# Fitting a minibinder to 6-carboxy-5,6,7,8-tetrahydropterin synthase

How do you bind a surface where leucine and tyrosine sit beside histidine, glutamate and exposed backbone? Covering nonpolar groups can favor binding, but polar groups that lose their water need new partners. That is the problem posed by this site on a Bacteroidota 6-carboxy-5,6,7,8-tetrahydropterin synthase, approached here with a 75-residue minibinder.

Target sequence: MTKVRITKEFSFECAHSLYGYDGKCSQLHGHSYRFFVTIKGSPLVSSDSPKGGMLADFRDLKDMVNKIIVDKFDHALVLMEGTPLSSELSQAYTNVIITPFRPTTENLITHFASLISAEISSHPKFAHTELFSLKLHETSTSYVEWYAEDNK

Starting binder: GLDEEIERVPKSPFAQHMMHVAIAMALVMPGDPDDLLAPENFELGEDFDDPDNGITREEFFELAKRIVRERRRQQ

The two are predicted to dock like this:
Amino acid sequence: MTKVRITKEFSFECAHSLYGYDGKCSQLHGHSYRFFVTIKGSPLVSSDSPKGGMLADFRDLKDMVNKIIVDKFDHALVLMEGTPLSSELSQAYTNVIITPFRPTTENLITHFASLISAEISSHPKFAHTELFSLKLHETSTSYVEWYAEDNK
Amino acid sequence: GLDEEIERVPKSPFAQHMMHVAIAMALVMPGDPDDLLAPENFELGEDFDDPDNGITREEFFELAKRIVRERRRQQ
Repeated sequence: MTKVRITKEFSFECAHSLYGYDGKCSQLHGHSYRFFVTIKGSPLVSSDSPKGGMLADFRDLKDMVNKIIVDKFDHALVLMEGTPLSSELSQAYTNVIITPFRPTTENLITHFASLISAEISSHPKFAHTELFSLKLHETSTSYVEWYAEDNK
Repeated sequence: GLDEEIERVPKSPFAQHMMHVAIAMALVMPGDPDDLLAPENFELGEDFDDPDNGITREEFFELAKRIVRERRRQQ
């Protein structure tokens, strides 16, 4: 059975604060993230769909990842639970996301893997596929990778 | 408004987003904008120096301080 991998690239602008209040705008970090999602499986057999011969339609992969990740995190300020002034910032800024983990690139990619894996396993269009890997560039020269094989 | 001012000066979505967040944080916090928005309090990363952002680090912090001072004066 032939297996293939397909990859779709995404980008979003996201800021986070990793430190508590000290009377300054301490440790505001921000990145223009480049995010790569790779799924694998056997392409659909033709005959019953205009999408026969595809592992998945790239538009469907795009729409899924945008809905669950990119549209939510693009132009967001991500704060860990318990960050000082988080309530005030949520009132002053419209797109604040509170996470139960420190929003490092490593923790974000792990969170994204969890979200995508859950969606793929429940969505009919992706039920024959599985998440293979993610890559999340926090800068043009620095990135974190996640592989399903490493996280069984 | 704030969104209009930010969109006119920084040219990239990244720089615009960082400006909006920096201003929002400084407006929530008590203290002098010169201290709150001191460059050493920020880690904007190497991508911020991309000339396509349309704003230098110095211009970024000076614009942010100006907007914060103006917004506080109007309160």

Every structure and outcome below comes from computer modelling, not from a binding experiment. Each round mutates the best design so far and is compared with it.

## Round 1: E43S

Binder loop residue E43 lies against target H29 and makes a backbone hydrogen bond with target L28. What happens with a small serine?

Prediction: affinity is essentially unchanged, and E43 stays. Serine only grazes target S26, L28 and H29, but binder N41 gains a backbone bond to target S26, which may compensate.

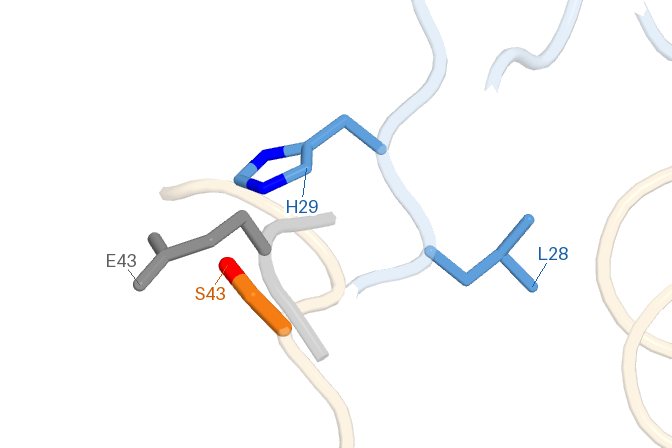
E43S near target L28 and H29, with the old side chain in gray, the new one in orange and target residues in blue. Here and below, any dashes link polar atoms that lie close in one sampled model; only those that persist from model to model count as bonds in the text.

## Round 2: L36I/F42Y

Binder L36 brushes target C25, while F42 rests on target L28. How do two close chemical relatives fare?

Prediction: affinity holds steady, and neither mutation is kept. I36 has no lasting contact, and Y42 covers target L28 as phenylalanine did, so its hydroxyl seems to add little.

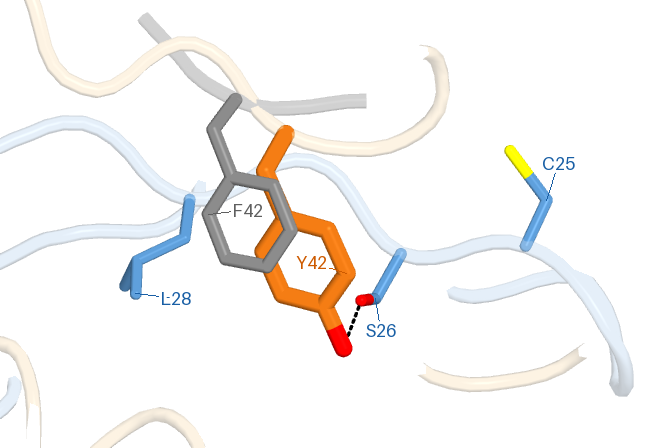
F42Y with target C25, S26 and L28.

## Round 3: H17F

H17, on the binder's second helix, sits among target E13, C14, H75, A76 and Y93, hydrogen bonding to Y93 and the A76 backbone. What if its ring is nonpolar?

Prediction: affinity increases, and H17F is carried forward. Phenylalanine gives up both bonds but keeps those neighbors and adds target A15, while binder A24 reaches target A92. Filling this pocket with a ring that sheds water easily probably outweighs the lost bonds.

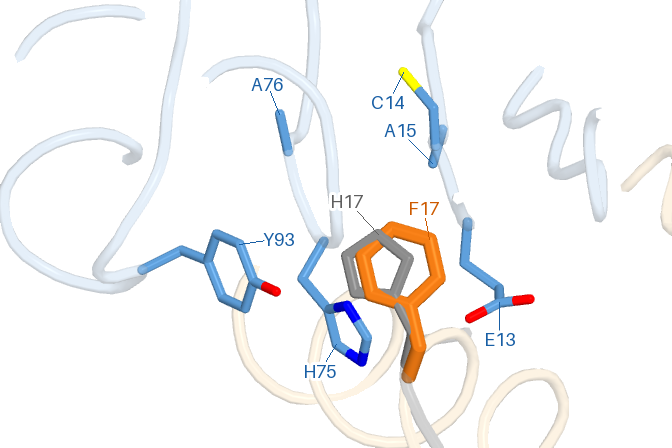
H17F among target E13, C14, A15, H75, A76 and Y93.

## Round 4: F14Y/K65R

Binder F14 lies across target E13, G30 and H31, and K65 has no lasting target contact. What do tyrosine and arginine bring?

Prediction: affinity barely moves, so both are set aside. Y14 keeps the packing and bonds to the target G30 backbone, while R65 stays off the interface. The new bond may only repay the cost of stripping water from the hydroxyl.

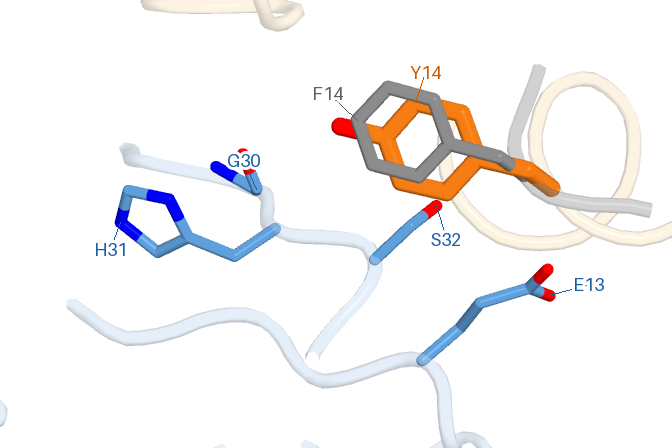
F14Y beside target E13, G30, H31 and S32.

## Round 5: F17Y

Binder F17 fills the pocket running from target E13 to Y93. How does a hydroxyl on this ring fare?

Prediction: affinity is about the same, and F17 remains. Tyrosine keeps the same neighbors and bonds to the backbone of target A15 and A76. The shared ring seems to matter more than those bonds.

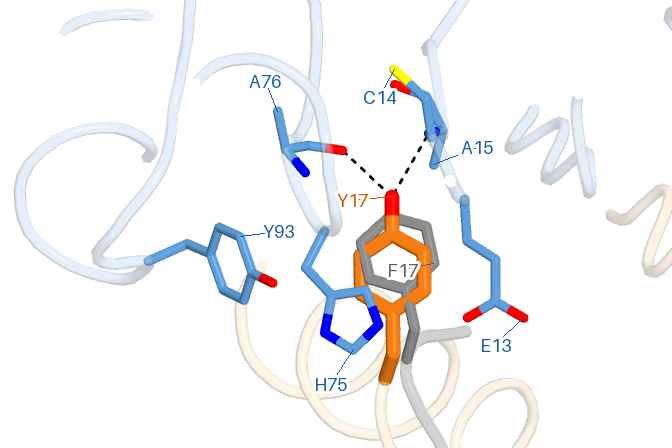
F17Y among target E13, C14, A15, H75, A76 and Y93.

## Round 6: D35A

Binder D35 just reaches target K24. What does removing its negative charge do?

Prediction: no real change in affinity, and D35 stays. Alanine makes no steady contact, suggesting that the acid gains little from the nearby lysine.

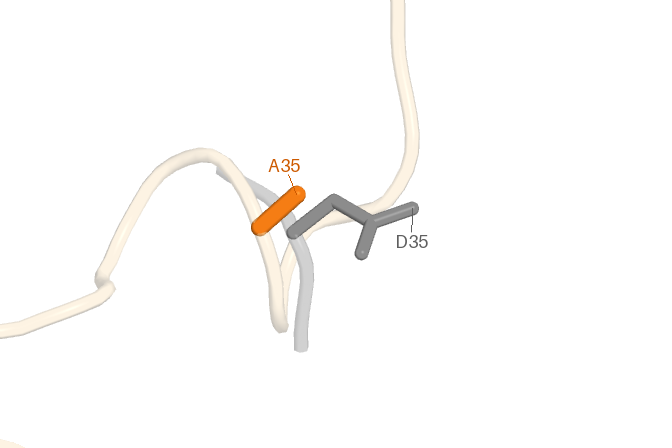
D35A, with no target residue close enough to be drawn.

## Round 7: E46H

Binder loop residue E46 touches target T139 and hydrogen bonds to both T139 and T141. What happens with histidine?

Prediction: affinity stays level, and the mutation is dropped. H46 still touches target T139 but makes neither bond. Water can probably satisfy these threonines about as well.

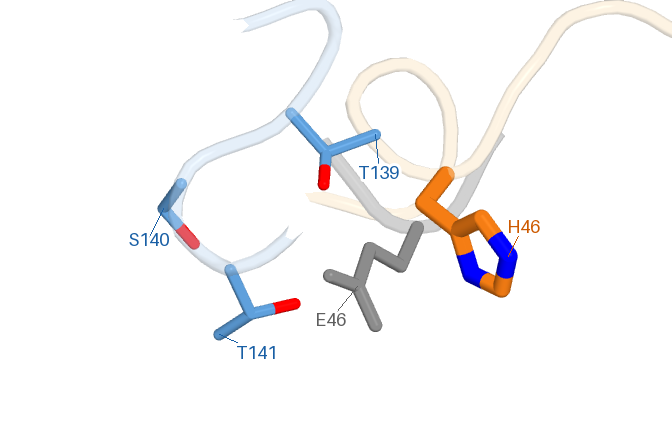
E46H beside target T139, S140 and T141.

## Round 8: F17H/D47N

Binder F17 occupies its pocket, while D47 touches target T139 and bonds to target S140. How does histidine fare alongside a neutral amide?

Prediction: affinity decreases, and the pair is discarded. H17 regains its bonds but loses target C14 and A15, and N47 turns to bond with target G30 and H31. Undoing round 3 could explain the drop, though D47N may contribute.

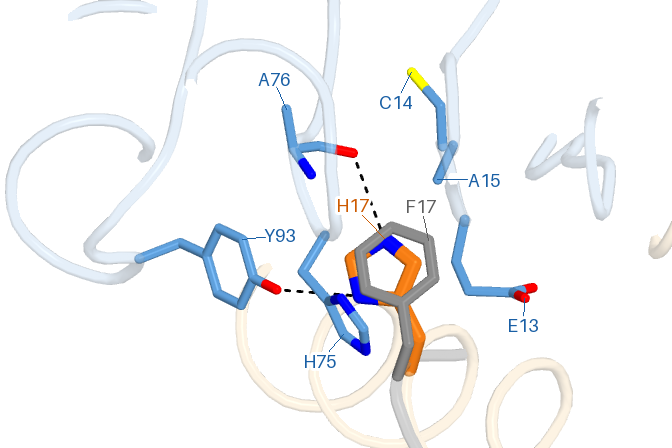
F17H among target E13, C14, A15, H75, A76 and Y93.

## Round 9: A26E/E46K

Binder A26 grazes target C25, and E46 bonds to target T139 and T141. What follows from adding one charge and reversing another?

Prediction: affinity falls, so neither is kept. Neither new side chain holds a target contact. Since round 7 loses the same bonds harmlessly, the altered charges may be responsible, but their effects cannot be separated.

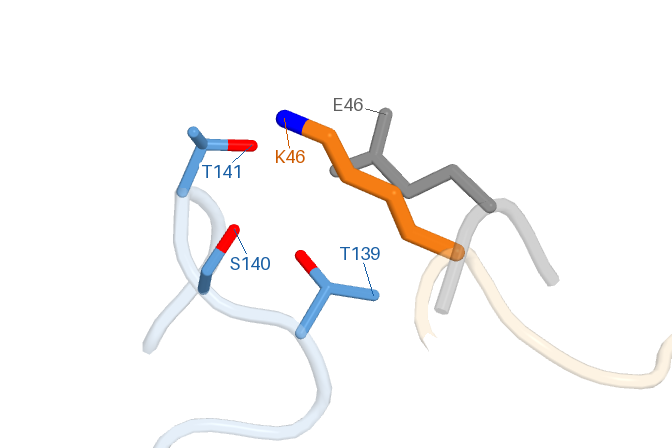
E46K near target T139, S140 and T141.

## Round 10: A22F/A24W

Binder A22 lightly touches target C25 and L28, while A24 sits against target A92 and Y93. What do two large rings do here?

Prediction: affinity decreases sharply, and both alanines stay. F22 contacts target L28 and W24 keeps alanine's partners, but binder M18, V21 and N41 all lose their contacts with L28. The added bulk likely unseats the helix.

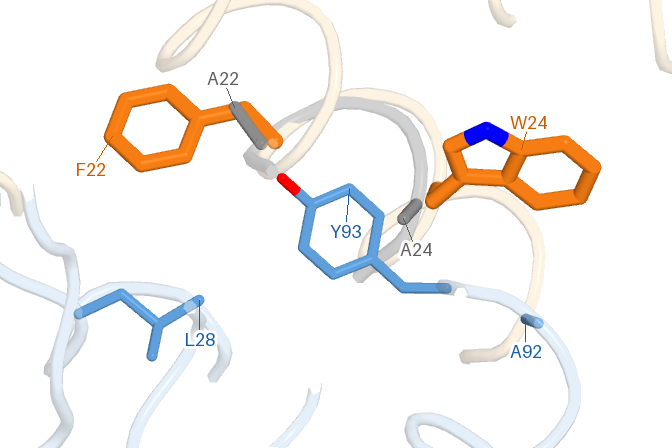
A22F and A24W with target L28, A92 and Y93.

## Round 11: A22K/E43D

Binder A22 is close to target L28, and E43 touches target H29 while pairing its backbone with target L28 and G30. What about lysine and a shorter acid?

Prediction: affinity decreases, and the pair is dropped. K22 touches target L28 and bonds to its backbone, but D43 loses both backbone bonds, and binder M18, N41 and F42 lose contact with L28. Crowding at position 22 would fit round 10, although aspartate could also disturb the loop.

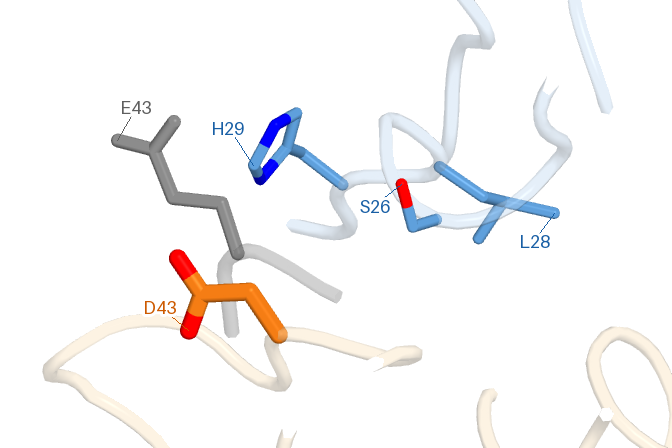
E43D beside target S26, L28 and H29.

## Round 12: F17R/L36M

Binder F17 sits in its pocket, and L36 now rests on target K24. How do arginine and methionine fare?

Prediction: affinity drops steeply, and neither is kept. The modelled binder has no reliable placement, so its contacts cannot be read. Burying a charge in the aromatic ring's pocket is the likelier cause, though L36M is never tested alone.

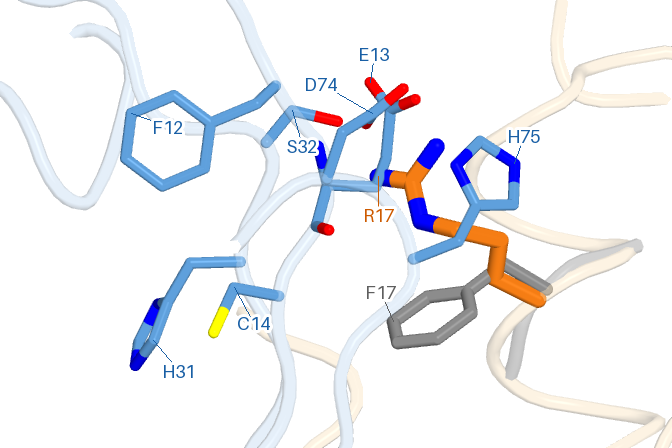
F17R, with the variant overlaid on the earlier design's pose, near target F12, E13, C14, H31, S32, D74 and H75.

## Round 13: L44W

Binder loop residue L44 skims target G30. What does tryptophan do in its place?

Prediction: affinity is little changed, and L44 stays. W44 finds no steady partner, so its extra surface probably goes unused.

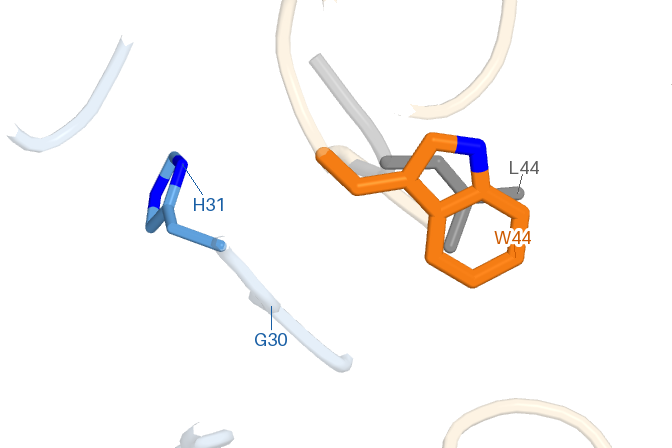
L44W near target G30 and H31.

## Round 14: A24W

Binder A24 contacts target A92 and Y93. What does tryptophan do here on its own?

Prediction: affinity decreases, so alanine remains. W24 touches the same residues, but binder F17 loses target Y93 and binder V28 loses target L85, suggesting a displaced helix. The larger drop in round 10 implies that A22F adds a cost of its own.

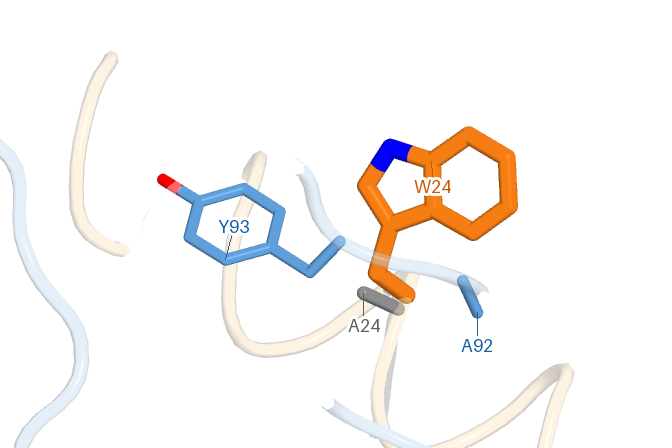
A24W against target A92 and Y93.

## Round 15: D47E

Binder D47 touches target T139 and bonds to target S140. What difference does a longer acid make?

Prediction: affinity is comparable, and D47 is retained. E47 bonds instead to target H31 and the S32 backbone, while binder E46 loses its threonine bonds. This loop appears to trade polar partners cheaply.

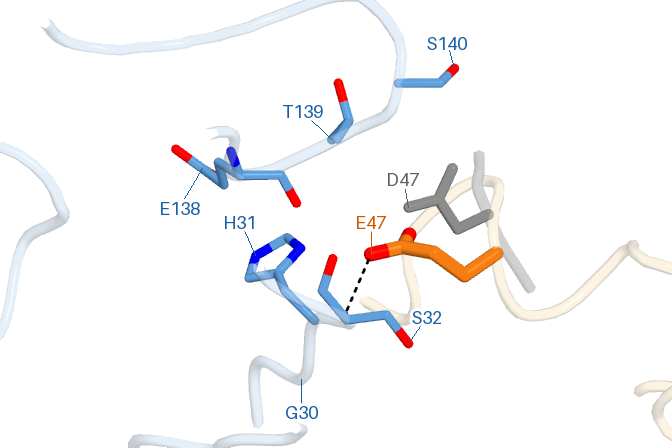
D47E near target G30, H31, S32, E138, T139 and S140.

## Round 16: M29W/E43I

Binder M29 contacts target Y21, K24 and C25, while E43 lies along target L28, H29 and G30. What happens with tryptophan and isoleucine?

Prediction: affinity shows no clear shift, and neither is adopted. W29 only brushes target K24, and I43 lies against target Q27 and H29 without the backbone bonds. The contacts do not explain why these losses cost so little.

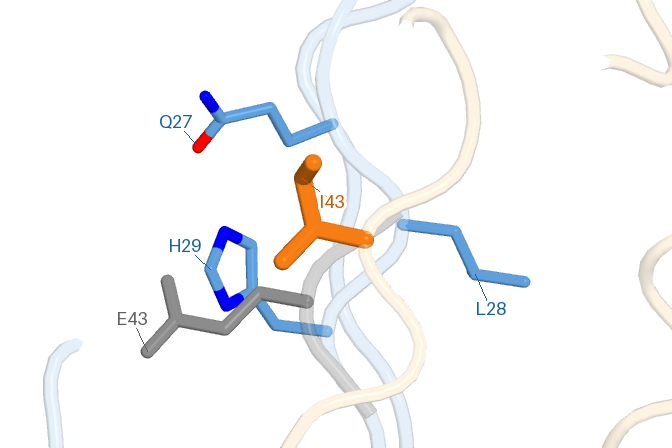
E43I beside target Q27, L28 and H29.

## Round 17: V21F

Binder V21 nestles among target L28, L77 and Y93. How does a larger hydrophobic side chain fare?

Prediction: there is a large decrease in affinity, and V21 stays. F21 leaves target L28 and reaches target N95 and V96, while binder F17 loses target Y93 and binder A24 loses target A92. The ring is probably too big for valine's space.

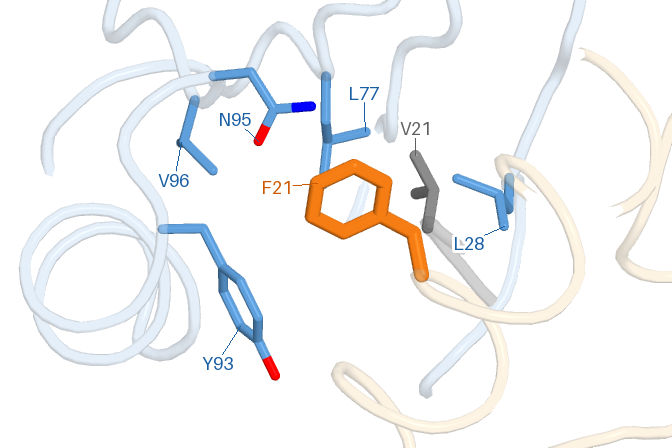
V21F with target L28, L77, Y93, N95 and V96.

## Round 18: P13S/F14Y

Binder P13 grazes target E13 and H75, and F14 covers target E13, G30 and H31. What do serine and tyrosine do together?

Prediction: affinity increases, and both mutations are carried forward. S13 bonds to target E13, as does the backbone of Y14, which also bonds to the target G30 backbone. Replacing proline may let this part of the helix meet the glutamate. F14Y brings no gain in round 4, which points to serine or the combination, but P13S is never tested alone.

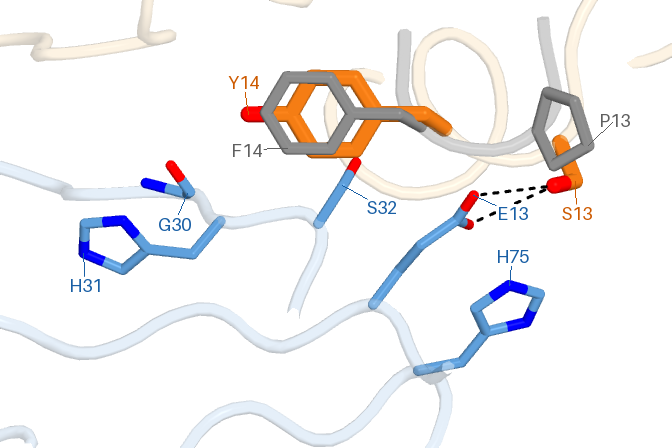
P13S and F14Y near target E13, G30, H31, S32 and H75.

## Round 19: V28Y/F42L

Binder V28 contacts target L85, E88 and L89, and F42 rests on target L28. What if one gains a ring and the other loses one?

Prediction: affinity decreases, and both are discarded. Y28 touches target E88 and A92 but leaves both leucines, while L42 still contacts target L28. Lost leucine packing is a plausible cause, though F42L may share the blame.

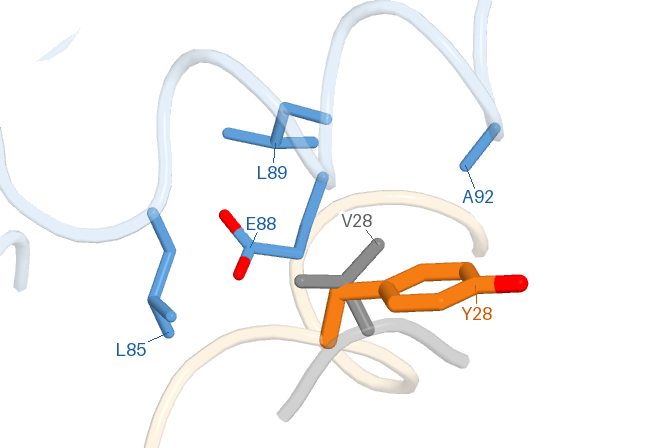
V28Y with target L85, E88, L89 and A92.

## What this target wants

The best design overall carries P13S/F14Y/H17F. Its predicted affinity is far higher than that of the starting binder, and its interface is modelled with confidence.

Final binder: GLDEEIERVPKSSYAQFMMHVAIAMALVMPGDPDDLLAPENFELGEDFDDPDNGITREEFFELAKRIVRERRRQQ

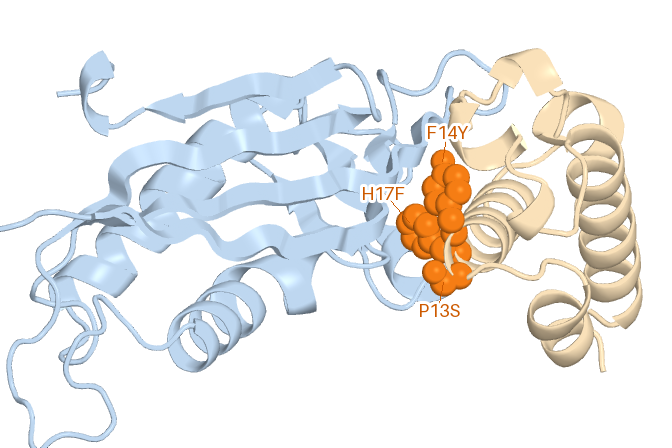
The final complex, with the target in pale blue, the binder in pale orange and the side chains changed from the start as orange spheres.

The predictions favor a closely fitted second helix. Binder position 17 suits an uncharged aromatic ring, phenylalanine or tyrosine, between target A15, A76 and Y93. Binder M18, V21, M25 and V28 provide nonpolar cover for target L28, L77, L85 and L89, with small alanines at binder positions 22 and 24.

On the polar side, the predictions favor binder S13 and Y14 together, bonding to target E13 and G30. In the following loop, binder N41 and E43 pair with the target backbone and F42 covers target L28, although position 43 tolerates other side chains. Extra hydrogen bonds alone do not reliably raise predicted affinity, and swapping partners around binder positions 46 and 47 brings no gain.

The changes to avoid are large rings at binder positions 21 and 24 and a return to histidine at 17. On the weaker evidence of paired mutations, the predictions also disfavor arginine at 17, bulk at 22 or 28, and the A26E/E46K charge changes.